The binder, a nanobody, covers a surface of strands, an adjoining helical segment and loops, including the C-terminal tail, on the molybdopterin synthase subunit MoaD from an unclassified Nocardiopsis. All structures and effects reported here come from computational prediction, not measurement.

Target sequence: MRVTVHLTSVLRVDAEGATHVPLEVEDGTELRGVLDALAARHPGLDRRIRDEQGALRRYVNVFVDQDECRSVGGLEAPVHDGSDVRLLPSVAGG

Starting design: QVQLQESGGGLVQAGGSLRLSCAASGSISSDDEMGWYRQAPGKQREFVAISYDGLSFYAGSVKGRFTISRDNAKNTVYLQMNSLEPEDTAVYYCNVVQGREGYWGQGTQVTVSA

Structure prediction before any mutation:
Amino acid sequence: MRVTVHLTSVLRVDAEGATHVPLEVEDGTELRGVLDALAARHPGLDRRIRDEQGALRRYVNVFVDQDECRSVGGLEAPVHDGSDVRLLPSVAGG
Amino acid sequence: QVQLQESGGGLVQAGGSLRLSCAASGSISSDDEMGWYRQAPGKQREFVAISYDGLSFYAGSVKGRFTISRDNAKNTVYLQMNSLEPEDTAVYYCNVVQGREGYWGQGTQVTVSA
């Protein structure tokens, strides 16, 4: 199935300026699997999104289509063919 | 560099409405991400809403009740909060992200009584 990851301005530097990253993943893949595929392509980006234990960083918000992932299972959130995954990190200031 | 000032917080009964404003000073473009976060007592700061490039996204807990809007001519972002619940009680922070730099306001208190 095809999934498109969309990057905000703060993340594009770690993805060679890409605004989106099209990925091909197996049917039934969950959000964790999408992020693993993204990390294989852009390892530096993954360090902005997940900690060393593979958990989402607290100020990083990931949307699967219009749903914030923590409301639909976190890293186990279901992903569909043609889904848009949006990475919306907040830069900590306080 | 960007300085942010929130306003519009206060005390409101459950079921009520408030509109928060955040005025930004300095250079802001339509590509900059502007949004709202909140922090309840004893909890960590959490995402509420974000607006950038004509798109709007919401935390699941506020979707359908809150609306983010943006007036680029005034460098201002708004959060219309309807159907408020006691669980919405928090300090609400405005946030702007430009490139790798993030800016935060000082926060405005919202208190929703039962």
């Amino acid at each position: 199935m095809r999934v498109t990851v969309h990057l905000t301005s703060v993340l594009r530097v770690d993805a060679e300026g890409a605004t989106h990253v099209p990925l091909e993943v197996e049917d039934g893949t969950e959000l964790r699997g999408v992020l693993d595929a993204l990390a294989a392509r852009h390892p530096g980006l993954d360090r902005r999104i997940r900690d060393e234990q593979g958990a989402l960083r607290r100020y990083v918000n990931v949307f699967v289509d219009q749903d914030e992932c923590r409301s639909v299972g976190g890293l186990e959130a279901p992903v569909h063919d043609g889904s848009d995954v949006r990475l919306l990190p907040s830069v900590a200031g306080g | 560099q960007v300085q942010l000032q929130e306003s519009g917080g206060g005390l409101v009964q459950a079921g009520g409405s408030l509109r928060l404003s955040c005025a930004a000073s300095g250079s802001i473009s339509s590509d900059d991400e502007m949004g709202w976060y909140r922090q309840a007592p004893g909890k960590q700061r959490e995402f509420v809403a974000i607006s950038y490039d004509g798109l709007s996204f919401y935390a699941g807990s506020v979707k359908g009740r809150f609306t983010i809007s943006r007036d680029n001519a005034k460098n201002t972002v708004y959060l219309q909060m309807n159907s408020l619940e006691p669980e919405d009680t928090a300090v609400y922070y405005c946030n702007v992200v430009q490139g790798r730099e993030g800016y935060w306001g000082q926060g405005t208190q919202v208190t929703v009584s039962a």

Residues are numbered sequentially along each chain, not by an antibody scheme. Each variant is compared with the working design, the best one so far.

## Variant 1: Y52K

With Y52K applied in CDR2, predicted binding is reduced. The binder's Tyr52 packs against target Thr8, whereas the lysine variant yields no reliable pose. A flexible, charged chain may be a poor substitute for a ring here.

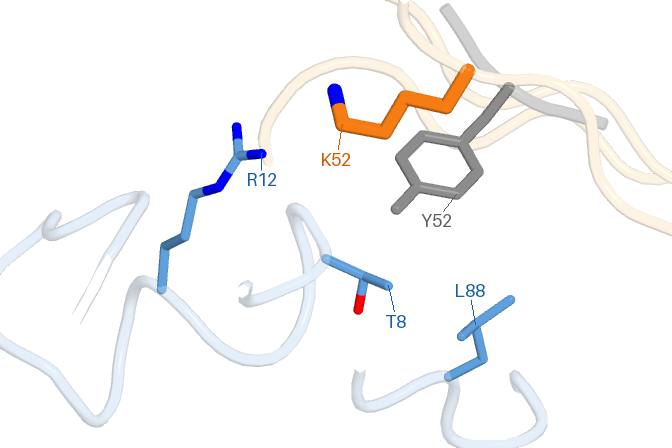
Y52K near target Thr8, Arg12 and Leu88, with the old side chain gray, the new one orange and target residues blue. Dashes in these pictures mark polar contacts in a single prediction; only those that persist from model to model count as bonds in the text.

## Variant 2: Y58V

Y58V, in CDR2, probably leaves affinity unchanged. The tyrosine only grazes target Phe63 and Glu68, and valine still grazes Phe63, so the ring appears to contribute little. Binder Glu33 gains a hydrogen bond to target Thr8, but the working design keeps Tyr58.

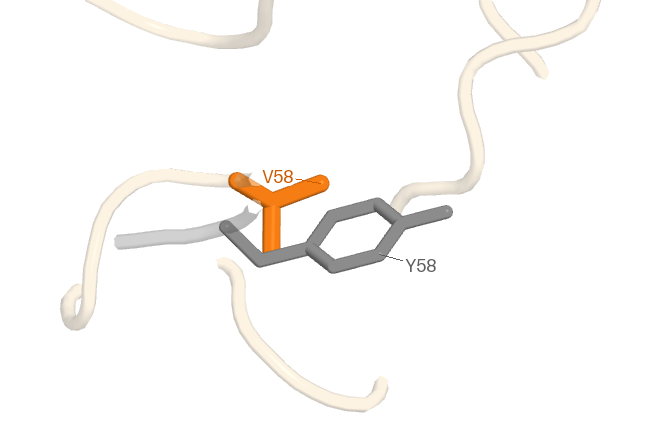
Y58V, with no target residue close enough to draw.

## Variant 3: Y52W

In the Y52W variant, modelled recognition of the target is better. Tryptophan keeps the contact with target Thr8 and adds His6, Leu7 and Arg86. Its larger ring system plausibly covers strand surface that tyrosine cannot reach. Trp52 enters the working design.

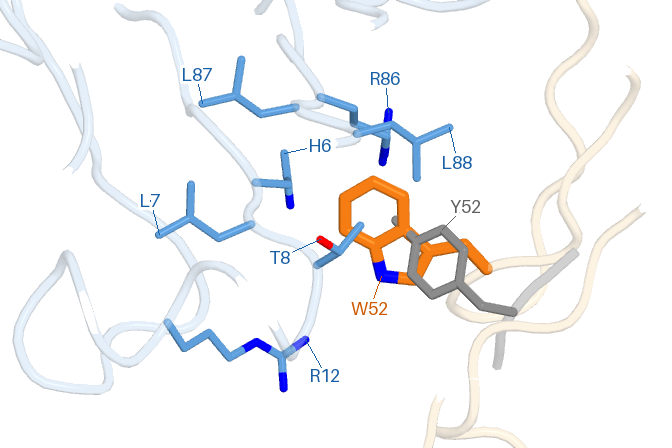
Y52W with target His6, Leu7, Thr8, Arg12, Arg86 and Leu88.

## Variant 4: F57V and R100A

F57V in CDR2 and R100A in CDR3 together likely make a looser binder. Valine retains the phenylalanine's contact with target Phe63 but loses Arg86, and alanine gives up the arginine's packing on target Val13. Binder Trp52 and Phe47 also lose strand contacts, which new CDR1 salt bridging to target Arg12 apparently cannot offset. The replacements' effects are not separable here, and neither is kept.

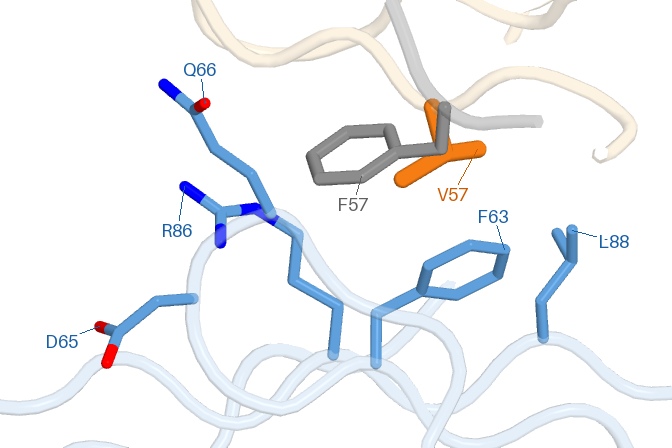
F57V with target Phe63, Asp65, Gln66, Arg86 and Leu88.

## Variant 5: E33Q

The computed effect of E33Q, in CDR1, is neutral. Glutamate hydrogen bonds to target Ser9, while glutamine instead bonds to the Pro89 backbone and packs on Leu88, with the pose shifting. Binder Asp31 gains a salt bridge to target Arg12, and binder Tyr37 reaches target Asn61 and Ser90. Gains and losses seem to balance, and Glu33 stays.

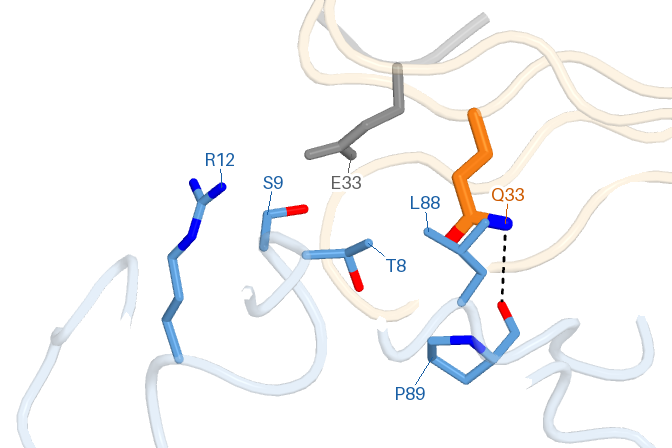
E33Q with target Thr8, Ser9, Arg12, Leu88 and Pro89.

## Variant 6: W52F

With W52F applied, binding is expected to weaken. Tryptophan spans target His6, Leu7, Thr8 and Arg86, but phenylalanine gives no dependable pose. Aromatic character alone seems insufficient, and Trp52 remains.

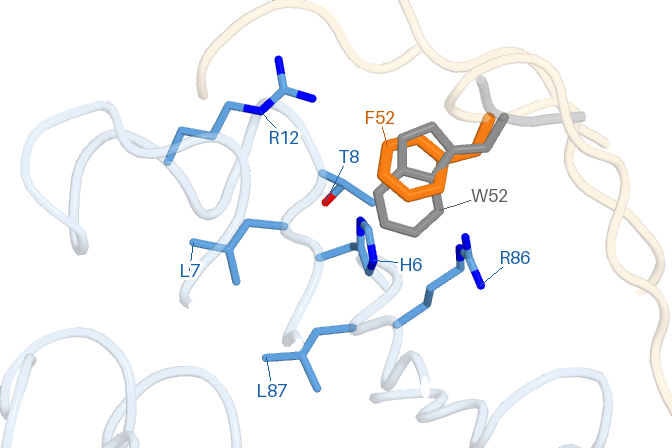
W52F with target His6, Leu7, Thr8, Arg12 and Arg86.

## Variant 7: E33Q and G102A

E33Q paired with G102A in CDR3 brings a predicted affinity gain. The pose shifts, and the binder's Gln33, Asp31 and Tyr37 make much the same new contacts as with E33Q alone. Where glycine has no stable contact, Ala102 packs on Val91 and Ala92 of the target's tail. Since E33Q alone is neutral, the added methyl group probably supplies the gain, at least alongside Gln33. Both replacements are carried forward.

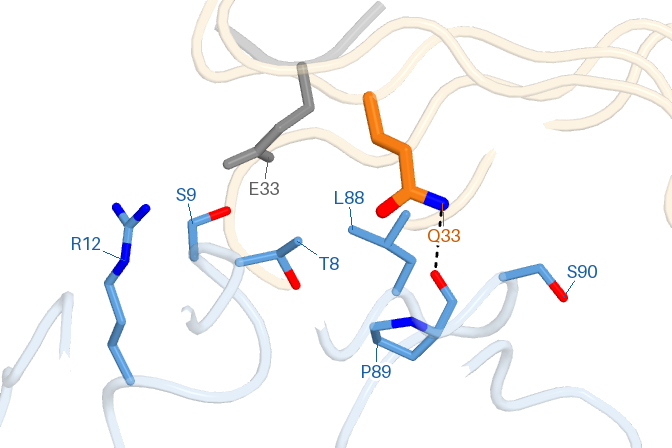
E33Q with target Thr8, Ser9, Arg12, Leu88, Pro89 and Ser90.

## Variant 8: S29F

In the S29F variant, computed recognition is poorer. Neither side chain at this CDR1 position holds a contact with the target, so the contacts do not explain the loss. Ser29 is retained.

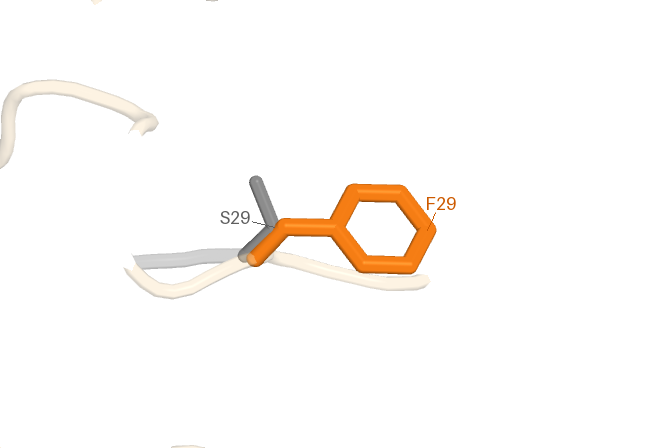
S29F, with no target residue within drawing range.

## Variant 9: E101T

E101T, in CDR3, likely loosens binding. The glutamate brushes target Ala92 and threonine makes no lasting contact, although binder Arg100 gains packing on target Val10. A beta-branched residue may constrain the loop unfavorably. The replacement is dropped.

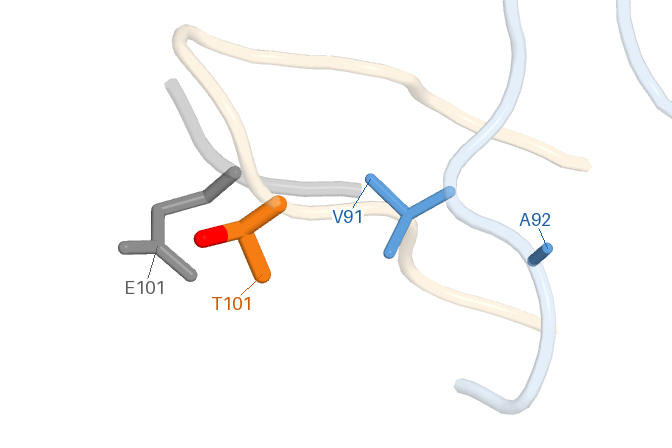
E101T with target Val91 and Ala92.

## Variant 10: R100Y

The modelled effect of R100Y is strongly unfavorable. The arginine packs on target Val13 but lies near the like-charged Arg48. Tyrosine removes that repulsion, packs on target Val10 and Arg48, and hydrogen bonds to the latter. However, binder Gly99 loses its backbone hydrogen bonds to target Ser9 and Val10, and binder Tyr37 leaves target Ser90. The ring seems to be accommodated at the expense of more valuable contacts, and it is not adopted.

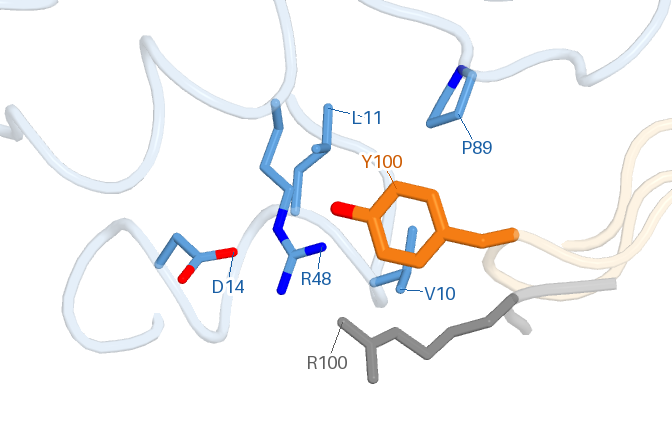
R100Y with target Val10, Leu11, Asp14, Arg48 and Pro89, the old binder superimposed on the new pose.

## Variant 11: Q98K

With Q98K applied in CDR3, predicted binding is maintained. Glutamine only skims target Ser9 and lysine finds no steady partner, suggesting a peripheral side chain. Gln98 stays.

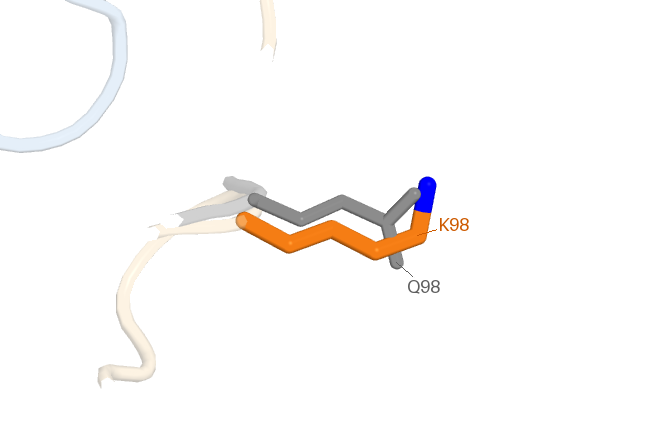
Q98K, with no target residue near enough to show.

## Variant 12: N95T

N95T, at the base of CDR3, carries a large predicted affinity loss. The asparagine's light contact with target Ser90 disappears, and binder Phe47 no longer packs on target Glu68. These changes look small for such a loss, so asparagine may also help position the loop. It is retained.

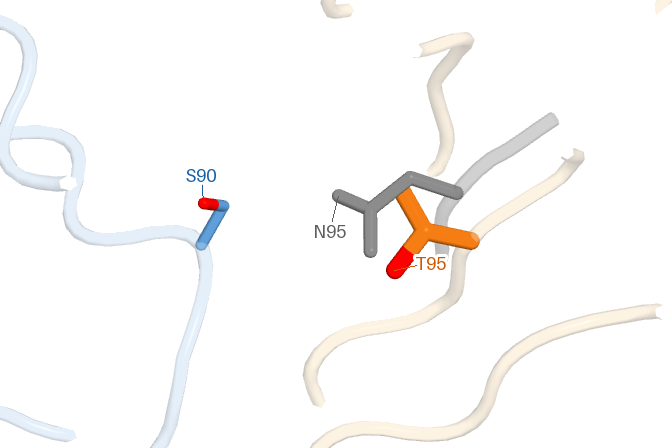
N95T with target Ser90.

## Variant 13: L55Y

In the L55Y variant, modelled recognition is far poorer. The CDR2 leucine packs on target Arg86, which tyrosine hardly reaches. Binder Phe47 and Arg100 also lose target Glu68 and Val13, respectively, suggesting that the bulkier ring disturbs the wider fit. Leu55 remains.

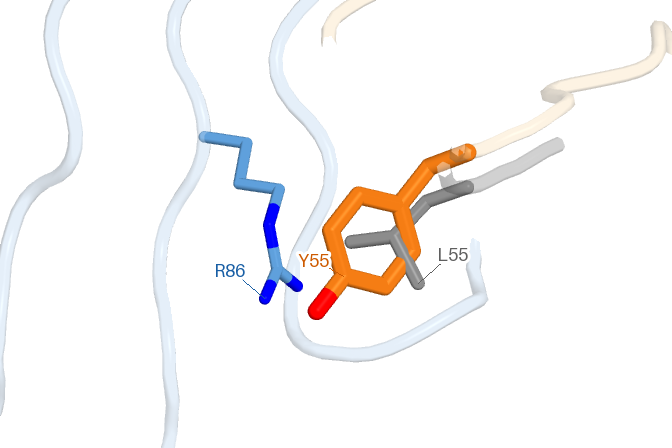
L55Y with target Arg86.

## Variant 14: R100L and A102Q

R100L with A102Q likely weakens binding. Leucine adds target Val10 to the arginine's Val13 contact, while glutamine keeps target Val91 but loses Ala92. Binder Gln33 also loses its hydrogen bond to the target's Pro89 backbone. Either replacement could be responsible, and both are dropped.

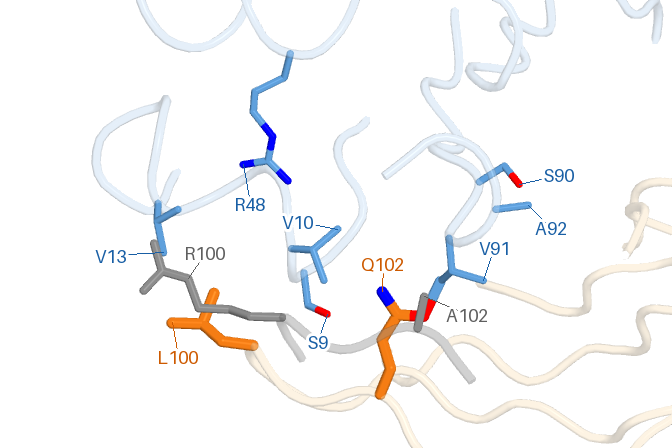
R100L and A102Q with target Ser9, Val10, Val13, Arg48, Ser90, Val91 and Ala92.

## Variant 15: E101G

The computed effect of E101G is favorable. Like glutamate, glycine lightly touches target Ala92, and it also brushes Val10, while binder Ile50 gains packing on target Phe63. Since threonine also removes the charge yet fares worse, small size or backbone freedom is the likelier explanation. Gly101 joins the working design.

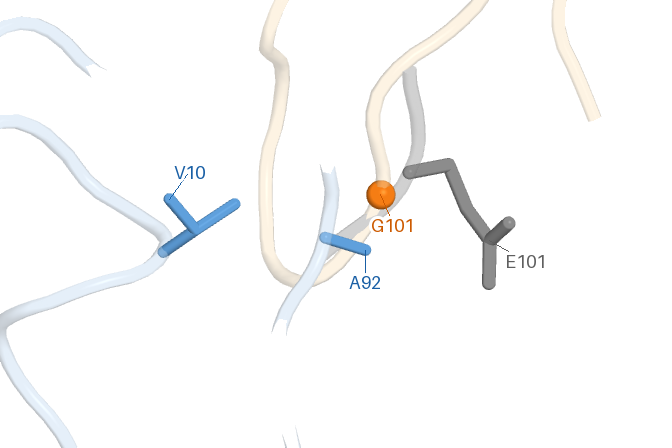
E101G with target Val10 and Ala92.

## Variant 16: S30D and R100A

With S30D in CDR1 and R100A applied, predicted binding is enhanced. Position 30 has no stable target contact before or after. Ala100 trades packing on target Val13 for light contact with Val10 and Ala92, and binder Gln44 gains a hydrogen bond to target Arg58. Alanine may remove positive charge near target Arg48 without adding bulk, but R100A also occurs in the unfavorable pairing with F57V and is never tested alone. Both replacements are kept.

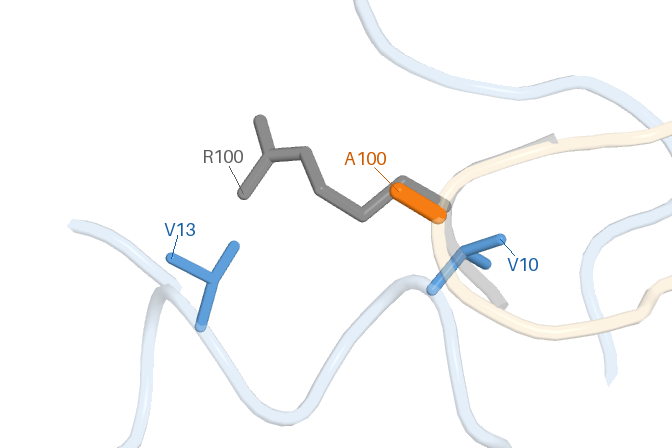
R100A with target Val10 and Val13.

## The final design

The best design carries S30D, E33Q, Y52W, R100A, E101G and G102A. It is predicted to bind far better than the starting design, with a confidently modelled interface.

Final sequence: QVQLQESGGGLVQAGGSLRLSCAASGSISDDDQMGWYRQAPGKQREFVAISWDGLSFYAGSVKGRFTISRDNAKNTVYLQMNSLEPEDTAVYYCNVVQGAGAYWGQGTQVTVSA

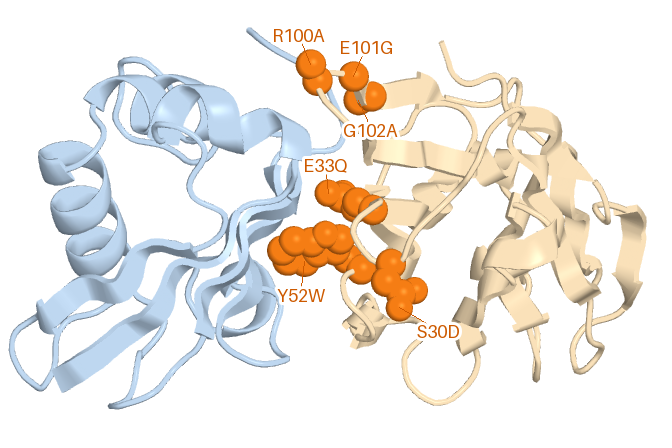
The final complex, with the target pale blue, the binder pale orange and side chains that differ from the start as orange spheres.

## What the predictions favor

On the target's strands, the predictions favor broad nonpolar packing. Binder Trp52 covers target His6 through Thr8, Arg86 and Leu88, and Leu55 rests on target Arg86. The binder's Phe47, Ile50 and Phe57 gather around target Phe63.

Polar contacts surround this patch. Binder Asp31 pairs with target Arg12, Gln33 with the target's Pro89 backbone, Gln44 with target Arg58, and Asn95 and Trp104 with the target's Ser90 backbone.

Between the target's helical segment and tail, the models prefer small residues at binder positions 100 to 102. These accompany backbone hydrogen bonds from binder Gly99 to target Ser9 and Val10, and packing of Ala102 on target Val91 and Ala92.

The predictions most strongly disfavor tyrosine at binder position 55 or 100 and threonine at 95. They also argue against lysine or phenylalanine at 52, threonine at 101 and phenylalanine at 29.